Student: How does a small protein grip a surface that is greasy in one place and charged in the next? This site has strands lined with hydrophobic side chains and an exposed tryptophan, but arginines and glutamates sit among them, and proline, glycine and polar loops run along the edge. The target is a lipoprotein from Enterobacterales, and the binder is a 70-residue minibinder. Here are the two chains.
Target: MRRVLITFGLTLGLSACSSLSDPPQFSASGYIADSGVVRLWRQDNAQQQPQVLMSVYSPYFGGNTRVTFYEYQNGILREIRRNDLGATPQSVQLRFDEQGQVSFMQRQLASRRESLSADDIAVYQLEAKRILELSRVLRAGDVRLIQGRWQDGMLTTCAGKTLRLNLDDNSQAWLTTRGEKNTQPLGVAWLDSSEGQQLLLVANQDFCRWEPQAGSL
Starting binder: QKKLTFREAFSILEELLFQAGDSDDDDDDDDDDDDDKDIIIELIIIAERYPDDPEILEFALSILRLILAR

Computed backbone of the complex, before any changes:
């Protein structure tokens, strides 16, 4: 006669302790700002400290696309590089020592160089602190930036997944009408979260060819 | 396989913008035309390497327009 011992009920503690995981080292998110939209990418190091943040500000009306890199060493902000793209390009570079003091500053305008005022630098530092905290909050809230292509009534993510966005009727009609006027797919960016899906940006360009990936910042 | 990161590509364009500003500020040197030629060549190389990257292309074209306007 074979007797089978049944073990039960003692695994409750073990199954409960495995639900937590480390946050992703690479994340994409975004938000609507006062006069445009922001797309935001974050790369952490192996110690889960920030290594690089890349923000792309896209204004609604007039003005330049603005690309900003925030670079860290051991979780300490070491460099800010901002570029205004367009007819009058500008470049700002700020470097900081380990104590957070400015060690280098430069603003390159179309025809001249300028230093930054103490107030200008303070604004950049405040913005860097705010964008870093916002990147943490957006990641914790699972607010995910997804980019893709719209063509022939179909939305395809940059990863190749076909899906439908749950857009309001006006957004749907506008996107369909704009897609019919183009022989090329439209670039589309949206936020996906527990609150639903929010259209962020539509453009006559292929966001998927430019999309940051882990290690590409 | 040797694709630059976005930071590296933008760092090259930032340096080219800086060099263009130097070329514009100093006209006592006979080498100004040669400096602009070198900048233009580098801008073309970047534009050809990243033809589908609209921000990189926009930045490169912005610098090129700056040089050609003077």
């Amino acid at each position: 006669m074979r007797r089978v011992l049944i073990t039960f009920g003692l695994t409750l503690g073990l199954s409960a302790c495995s639900s937590l995981s480390d946050p992703p080292q690479f994340s994409a998110s975004g938000y609507i700002a006062d006069s445009g939209v922001v797309r935001l990418w974050r790369q952490d190091n192996a110690q889960q400290q920030p290594q690089v943040l890349m923000s792309v500000y896209s204004p609604y009306f007039g003005g330049n696309t603005r690309v900003t890199f925030y670079e860290y060493q051991n979780g300490i902000l070491r460099e800010i590089r901002r570029n205004d793209l367009g007819a009058t390009p500008q470049s700002v570079q700020l470097r900081f020592d380990e104590q957070g003091q400015v060690s280098f500053m430069q603003r390159q305008l179309a025809s001249r160089r300028e230093s930054l005022s103490a107030d200008d630098i303070a604004v950049y530092q405040l913005e860097a602190k705010r964008i870093l905290e916002l990147s943490r909050v957006l990641r914790a809230g699972d607010v995910r930036l997804i980019q893709g292509r719209w063509q022939d009534g179909m939305l395809t993510t940059c990863a190749g997944k076909t899906l439908r966005l749950n857009l309001d009727d006006n957004s749907q009609a506008w996107l369909t009408t704009r897609g019919e006027k183009n022989t090329q797919p439209l670039g589309v960016a949206w936020l996906d979260s527990s609150e639903g899906q929010q259209l962020l940006l539509v453009a006559n360009q292929d966001f998927c060819r430019w999309e940051p990936q882990a290690g590409s910042l | 396989q040797k694709k630059l990161t976005f930071r590296e590509a933008f760092s090259i364009l930032e340096e080219l913008l800086f060099q263009a500003g130097d070329s514009d500020d100093d006209d006592d040197d006979d080498d100004d035309d040669d400096d602009d030629k070198d900048i233009i060549i580098e801008l073309i190389i970047i534009a050809e390497r990243y033809p589908d990257d609209p921000e990189i292309l926009e930045f490169a074209l912005s610098i090129l327009r700056l040089i050609l306007a003077r």

Tutor: One caution first: every structure and every verdict here comes from computation, not from a binding experiment. The target's hydrophobic strand residues include V52, M54, V67 and F69, with W210 nearby. Its charges include R39, R81, R113 and R209, against E71 and E79. The binder meets them mainly with helix 1 and helix 3. On helix 1, F6 and F10 lie on the greasy part, while R7 and E14 pair with E71 and R81. On helix 3, E55 pairs with R39, and F59 packs against N83 and L85.

Student: The first round joins R7N, near the start of helix 1, with S62G on helix 3. How does the pair fare?

Tutor: It scores below the starting design, which stays the working design. R7 forms a salt bridge with E71, packs on V52, F69 and L217, and bonds to the backbone of L217. S62 hydrogen-bonds to the backbone of G86 and packs on P89. The variant's placement is too uncertain to read new contacts. Asparagine carries no charge, so losing the pairing with E71 may contribute, but the two substitutions aren't separated.

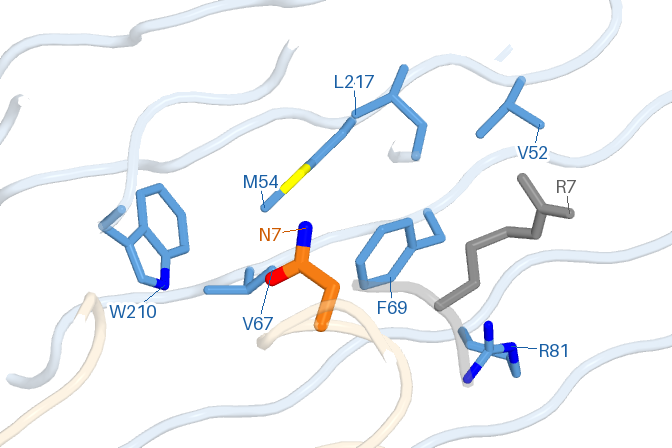
R7N laid onto the earlier design's pose, with the old side chain gray, the new one orange, and target residues including V52, F69, R81 and L217 in blue. These views use one predicted model apiece and draw its polar contacts as dashes; the text follows the consensus of the predictions, so the two can differ.

Student: Next is F6L alone, also on helix 1. Both residues are hydrophobic, so does it matter?

Tutor: Yes, F6L is predicted to be harmful. F6 packs on M54, F69, W210, E211 and P212, while its backbone bonds to that of S216. The leucine version has no dependable modelled pose. Leucine is smaller and lacks the aromatic ring, which probably covers this patch less well. Because this is a single substitution, the loss belongs to position 6. The working design is unchanged.

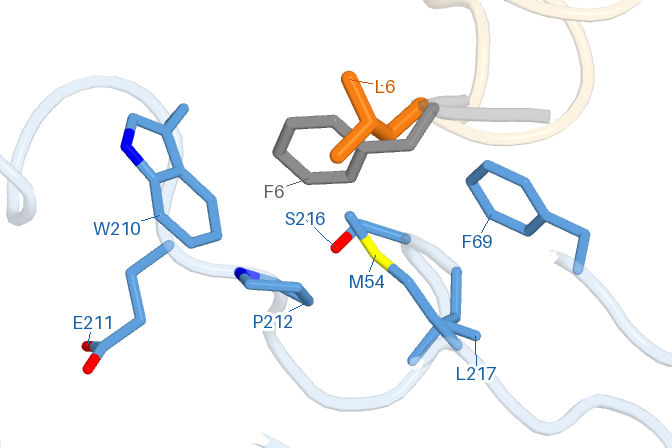
F6L beside target residues M54, F69, W210, E211, P212, S216 and L217.

Student: Now four together: T5S in the loop before helix 1, R7H and F18L on that helix, and E58D on helix 3.

Tutor: The set underperforms in silico and isn't kept. T5 packs on S216 and L217, F18 on Q106 and Q108, and E58 on L85; R7 has the wider network described earlier. None of the replacements can be placed with confidence. Histidine is usually a weaker positive partner than arginine, so the E71 pairing may suffer, though any of the four could be responsible.

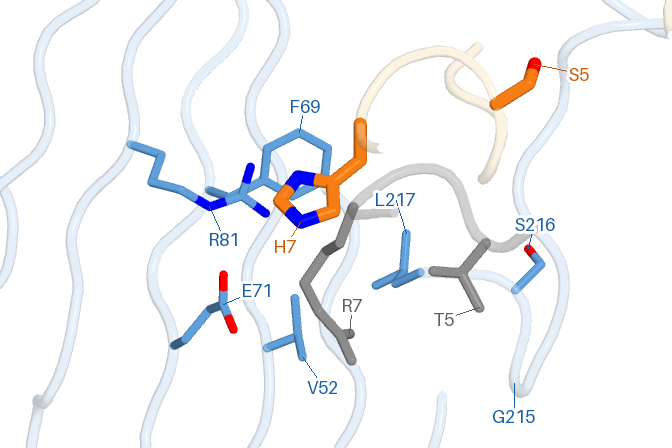
R7H and T5S laid onto the earlier design's pose, near target residues F69, E71, R81, S216 and L217.

Student: What about E14V, midway along helix 1, with P54S at the start of helix 3?

Tutor: The calculation disfavors the pair, so the working design stands. E14 makes a salt bridge with R81 and a hydrogen bond to N83; P54 packs on Q205. The new contacts can't be read reliably. Valine has no charge to offer R81, a likely part of the problem, but P54S came along too.

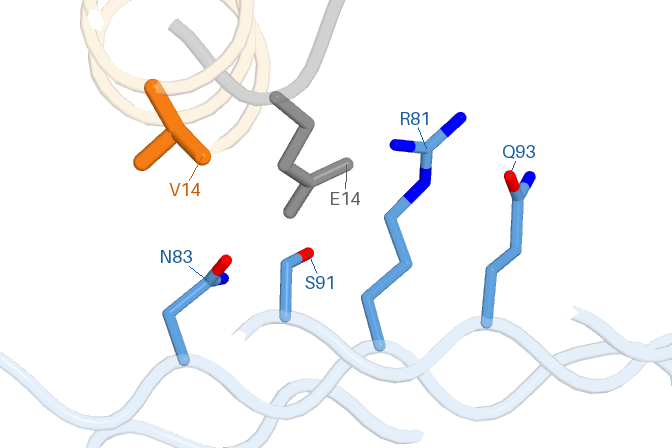
E14V near target residues R81, N83, S91 and Q93.

Student: Then R7N returns, with E14D, D52S in the loop before helix 3, and F59I on helix 3.

Tutor: This combination is expected to hurt, and nothing is carried forward. Besides the contacts of R7 and E14, it alters D52, which pairs with R209, and F59, which packs on N83 and L85. The model gives no trustworthy arrangement for the replacements. R7N and D52S both remove charges that had opposite partners, which may explain some of the drop. The share of each substitution is unknown.

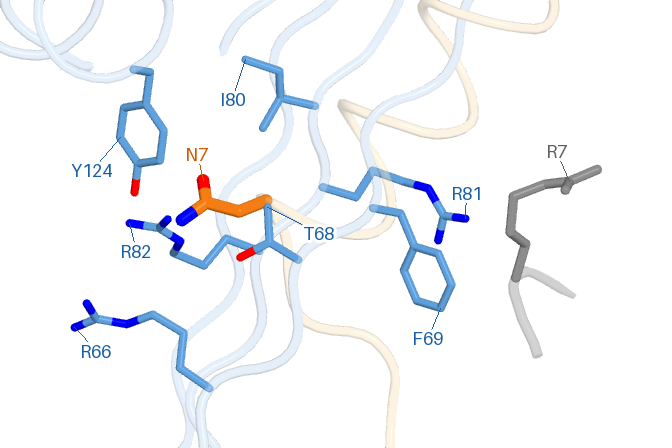
R7N laid onto the earlier design's pose, with target residues including F69, R81 and R82.

Student: The next four are F6W, E14A and L17K on helix 1, plus D53E in the loop before helix 3.

Tutor: Together they score below the working design, which remains in place. F6 and E14 lose their original side chains, L17 had packed on P89 and Q108, and D53 on W210. Again, no settled interface emerges. L17K puts a positive charge where the old contacts were with uncharged residues, a plausible cost. It can't be isolated, and nor can the effect of a larger aromatic at position 6.

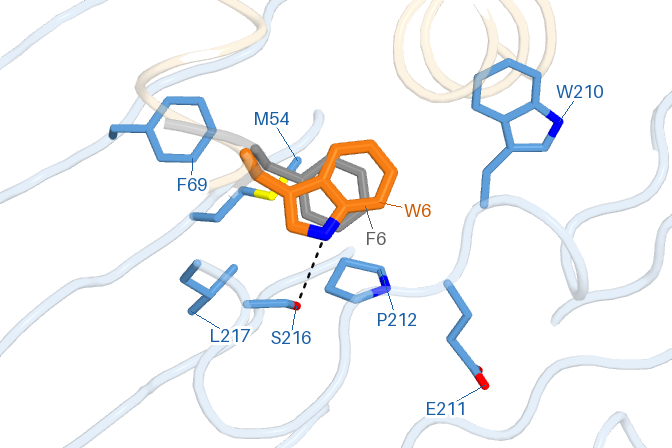
F6W beside target residues M54, F69, W210, E211, P212, S216 and L217.

Student: And F6V with E14A?

Tutor: That pair is predicted to be harmful, so the working design still has F6 and E14. One had covered M54, F69 and W210; the other had paired with R81. The variant's contacts remain unresolved. Both new side chains are smaller, which probably leaves less to hold the target, but the round doesn't divide the loss between them.

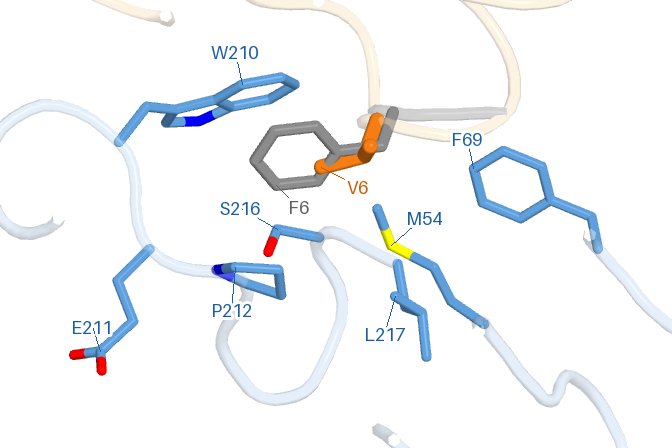
F6V beside target residues M54, F69, W210, E211, P212, S216 and L217.

Student: F18L now comes by itself, further along helix 1.

Tutor: It is predicted to be harmless: it scores about level with the working design, and isn't adopted. F18 packs on Q106 and Q108, and its backbone bonds to R113. L18 keeps only the packing on Q108. Apparently the interface can spare some of the aromatic's contact here, since its neighbors were polar glutamines.

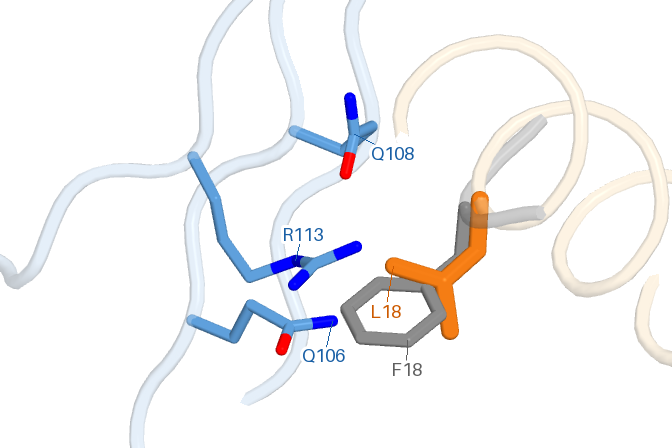
F18L near target residues Q106, Q108 and R113.

Student: One residue back is L17F, also alone.

Tutor: L17F outperforms the working design in silico and is carried forward. L17 touches P89 and Q108. F17 packs on both and adds Q90, S91 and L109. The larger, flat aromatic ring likely covers more of this loop and strand edge. With no other substitution present, the predicted gain can be assigned to position 17.

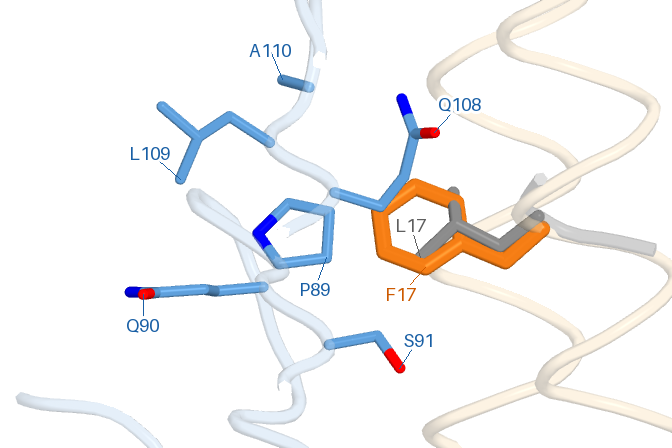
L17F among target residues P89, Q90, S91, Q108, L109 and A110.

Student: With F17 in place, the next round combines F6Y and F18Y on helix 1, Y50W in the loop before helix 3, and F59S on helix 3.

Tutor: This set falls far below the working design and is dropped. F6 covers the M54, F69 and W210 region, F18 packs on Q106, Y50 on W210, and F59 on N83 and L85. No reliable replacement contacts are modelled. F59S exchanges a large hydrophobic side chain for a small polar one, which may be costly beside L85. Still, four changes share the blame.

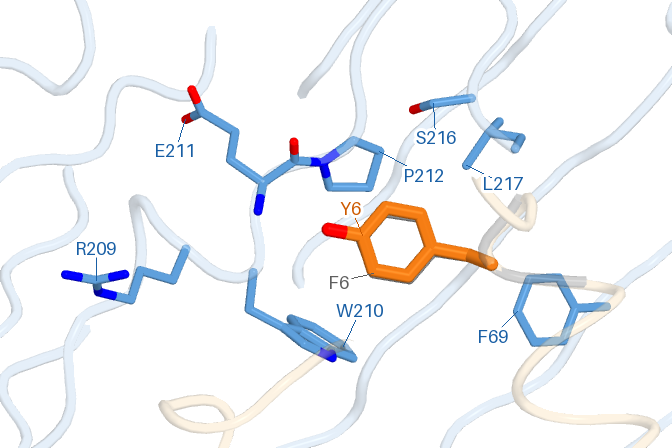
F6Y near target residues F69, R209, W210, E211, P212, S216 and L217.

Student: F17Y is a single substitution that keeps the ring and adds a hydroxyl. What does the calculation say?

Tutor: It strongly disfavors F17Y, and F17 stays. This time the pose is readable: Y17 still packs on P89, Q90, S91 and Q108, and gains hydrogen bonds to the backbones of P89, L109 and A110. It loses the packing on L109. Those contacts don't account for so large a predicted drop. The safe lesson is that extra hydrogen bonds in a model don't guarantee a better score.

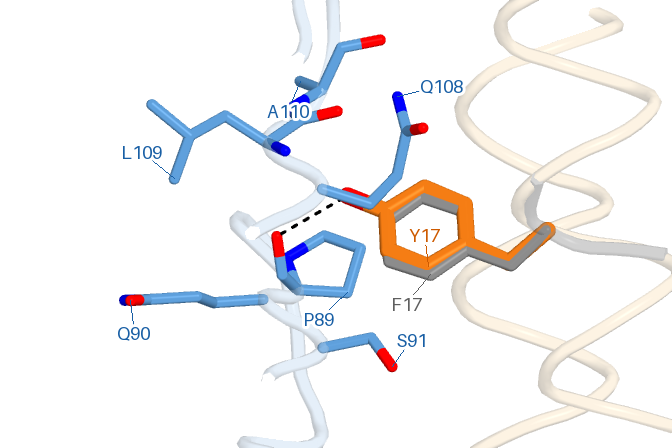
F17Y among target residues P89, Q90, S91, Q108, L109 and A110.

Student: Next come F6M, R7N and F17L on helix 1, with L66I on helix 3.

Tutor: The group scores far below the working design, and none of it is retained. It touches the greasy contacts of F6, the E71 salt bridge of R7, the broad packing of F17, and L66, which rests on P89 and A110. The new arrangement is too uncertain to interpret. F6M and F17L both give up aromatic rings, a likely handicap, but the round can't weigh the four separately.

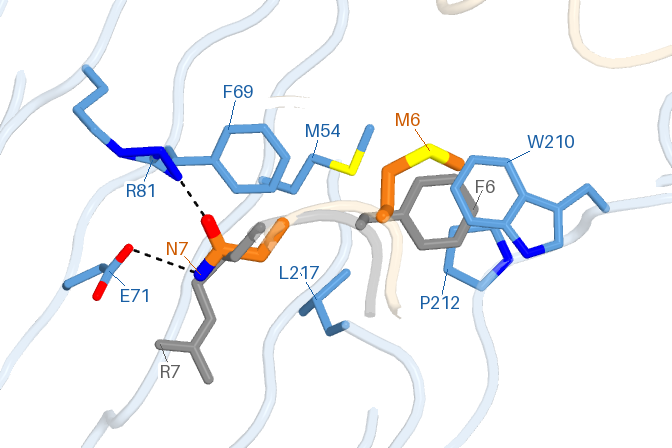
F6M and R7N near target residues M54, F69, E71, R81, W210, P212 and L217.

Student: R65A is alone, on helix 3. Is that arginine doing anything?

Tutor: Possibly, since R65A is expected to hurt and is left out. Yet R65 only grazes G86 and A87, and A65 has no lasting contact. Elsewhere, T5 gains a bond to the backbone of L217 and E14 one to Q93, while the backbone of R7 loses its bond to R81. These mixed changes don't clearly explain the lower score.

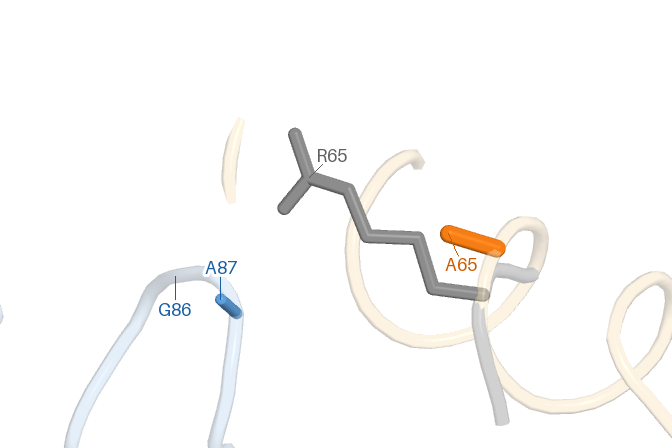
R65A near target residues G86 and A87.

Student: R7N comes back, now with S11R one helical turn later. What happens?

Tutor: The pair is predicted to be helpful, and both substitutions join the working design. N7 gives up the salt bridge with E71, but hydrogen-bonds to E71 and R81, packs on F69, and keeps its backbone bonds to R81 and L217. S11 had hardly met R81; R11 forms salt bridges with E71 and E79, despite lying near the like charge of R81. The new positive charge probably makes up for the one lost at position 7. Only the pair was tested, so neither gets sole credit.

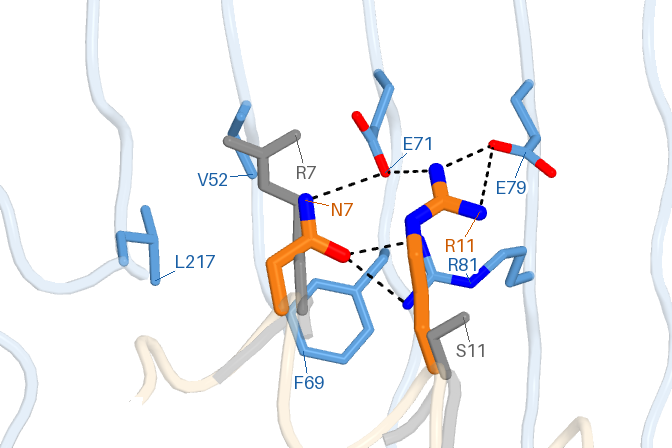
R7N and S11R near target residues V52, F69, E71, E79, R81 and L217.

Student: Building on that, the next round has L4I before helix 1, N7T on it, D53V before helix 3, and S62F on helix 3.

Tutor: The combination underperforms in silico, so the working design doesn't change. T7 loses the hydrogen bond to E71, though it gains one to the backbone of L217. V53 still packs on W210 but no longer hydrogen-bonds to it, and F62 keeps P89 but loses the bond to G86. I4 loses a faint touch on W210. Fewer polar side-chain bonds may contribute, but small gains elsewhere and four joint changes blur the cause.

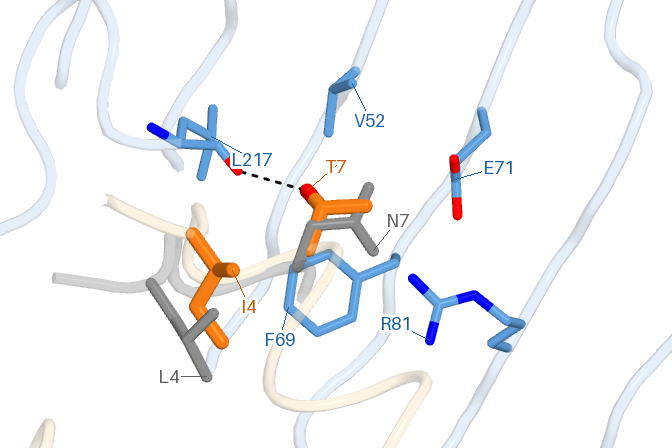
N7T and L4I near target residues V52, F69, E71, R81 and L217.

Student: F17L is tried alone, returning that position to leucine.

Tutor: It scores below the working design, and F17 stays. L17 keeps P89, Q90 and Q108 but loses S91, while neighboring F18 loses packing on S91, Q93 and Q108. F59 gains P89. The smaller side chain probably covers less surface, in agreement with the earlier single change from leucine to phenylalanine.

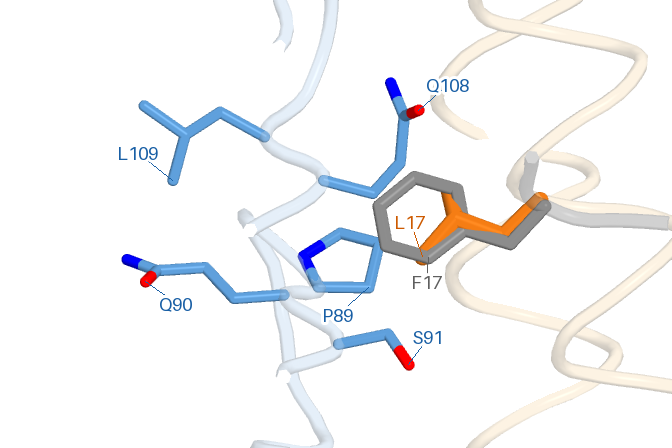
F17L among target residues P89, Q90, S91, Q108 and L109.

Student: Now F18A on helix 1, D53N before helix 3, and E55F and S62G on helix 3, all at once.

Tutor: Together they score far above the working design, and all four are carried forward. A18 gives up the packing of F18 but keeps the backbone bond to R113. N53 still packs on W210 without its former hydrogen bond, and G62 only brushes the loop that S62 had bonded to. E55 had a salt bridge with R39; F55 instead packs on V56, T65, V67, L85 and W210. That large hydrophobic side chain on a mostly greasy patch is the likeliest source of the gain. It wasn't tested alone, so this remains an inference.

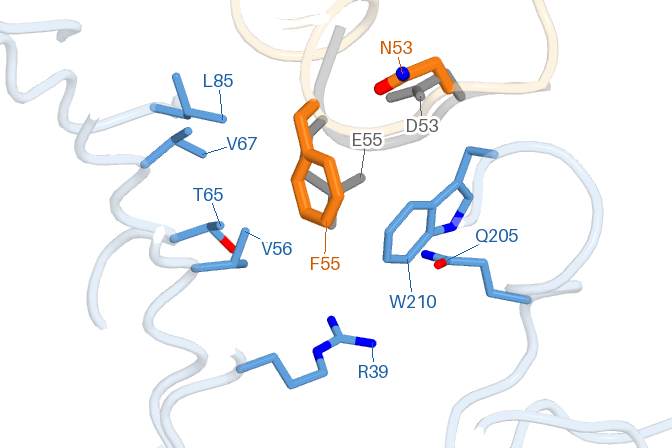
E55F and D53N near target residues R39, V56, T65, V67, L85, Q205 and W210.

Student: From there, the next set is F10P, E14R and A18I on helix 1, with F59L on helix 3.

Tutor: The calculation disfavors it by a wide margin, and the working design is kept. F10 packs on V67, F69 and N83; E14 pairs with R81; the backbone of A18 bonds to R113; and F59 packs on N83, L85 and P89. No replacement contacts can be trusted. E14R sets a positive charge against R81, a probable source of repulsion, but its cost can't be separated from the others.

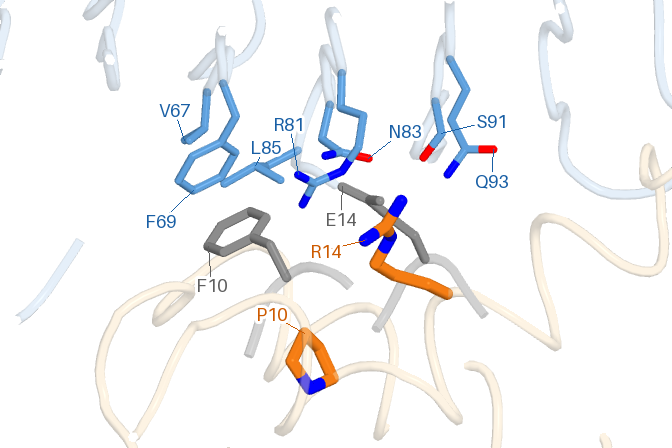
E14R and F10P laid onto the earlier design's pose, near target residues V67, F69, R81, N83, L85, S91 and Q93.

Student: That completes the rounds. Which design comes out on top?

Tutor: The working design that took in E55F and its three companions. Relative to the start it carries R7N, S11R, L17F, F18A, D53N, E55F and S62G, and it is predicted to be far better than the starting design.
Final binder: QKKLTFNEAFRILEELFAQAGDSDDDDDDDDDDDDDKDIIIELIIIAERYPDNPFILEFALGILRLILAR

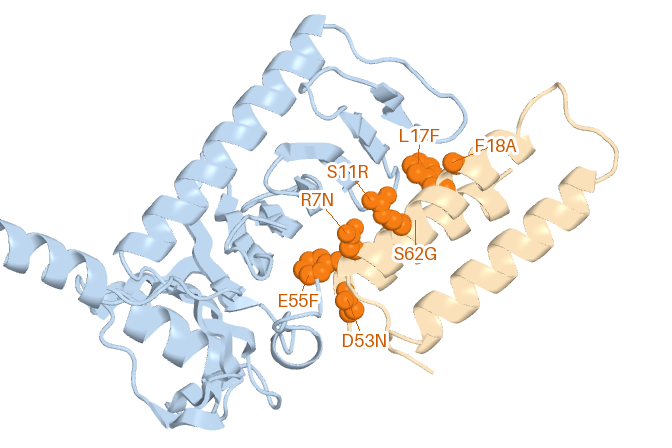
The whole final complex, with the target pale blue, the binder pale orange, and the side chains that differ from the start shown as orange spheres.

Student: So what does this target want from a binder?

Tutor: The predictions favor large hydrophobic side chains over the greasy areas. Phenylalanine at position 6 covers M54, F69 and W210; leucine alone is disfavored there, and V, M, Y and W appear only in losing combinations. Phenylalanine at 17 suits the P89 to S91 and Q108 to A110 region, where single tests disfavor both leucine and tyrosine. F55 looks valuable beside V56, V67 and W210, though only as part of a group. F10 and F59 are also best left alone, on weaker, combined evidence.

Charge should match its partner. Keep an acid at 14 for R81: every replacement tried there sits in a losing set. D22 and D52 pair with R113 and R209 in the final model, and D52S appears only in a losing set. Offer a positive charge to E71 and E79, as R11 does. Asparagine at 7 is favored only alongside R11, so those two positions are best considered together.

Position 18 is more forgiving: leucine alone is neutral, and alanine belongs to the best set. R65 deserves keeping, although its contacts don't say why. What to avoid is shrinking the central aromatics, removing a charge without replacing its role, or placing a positive charge against R81 without an acid nearby to balance it.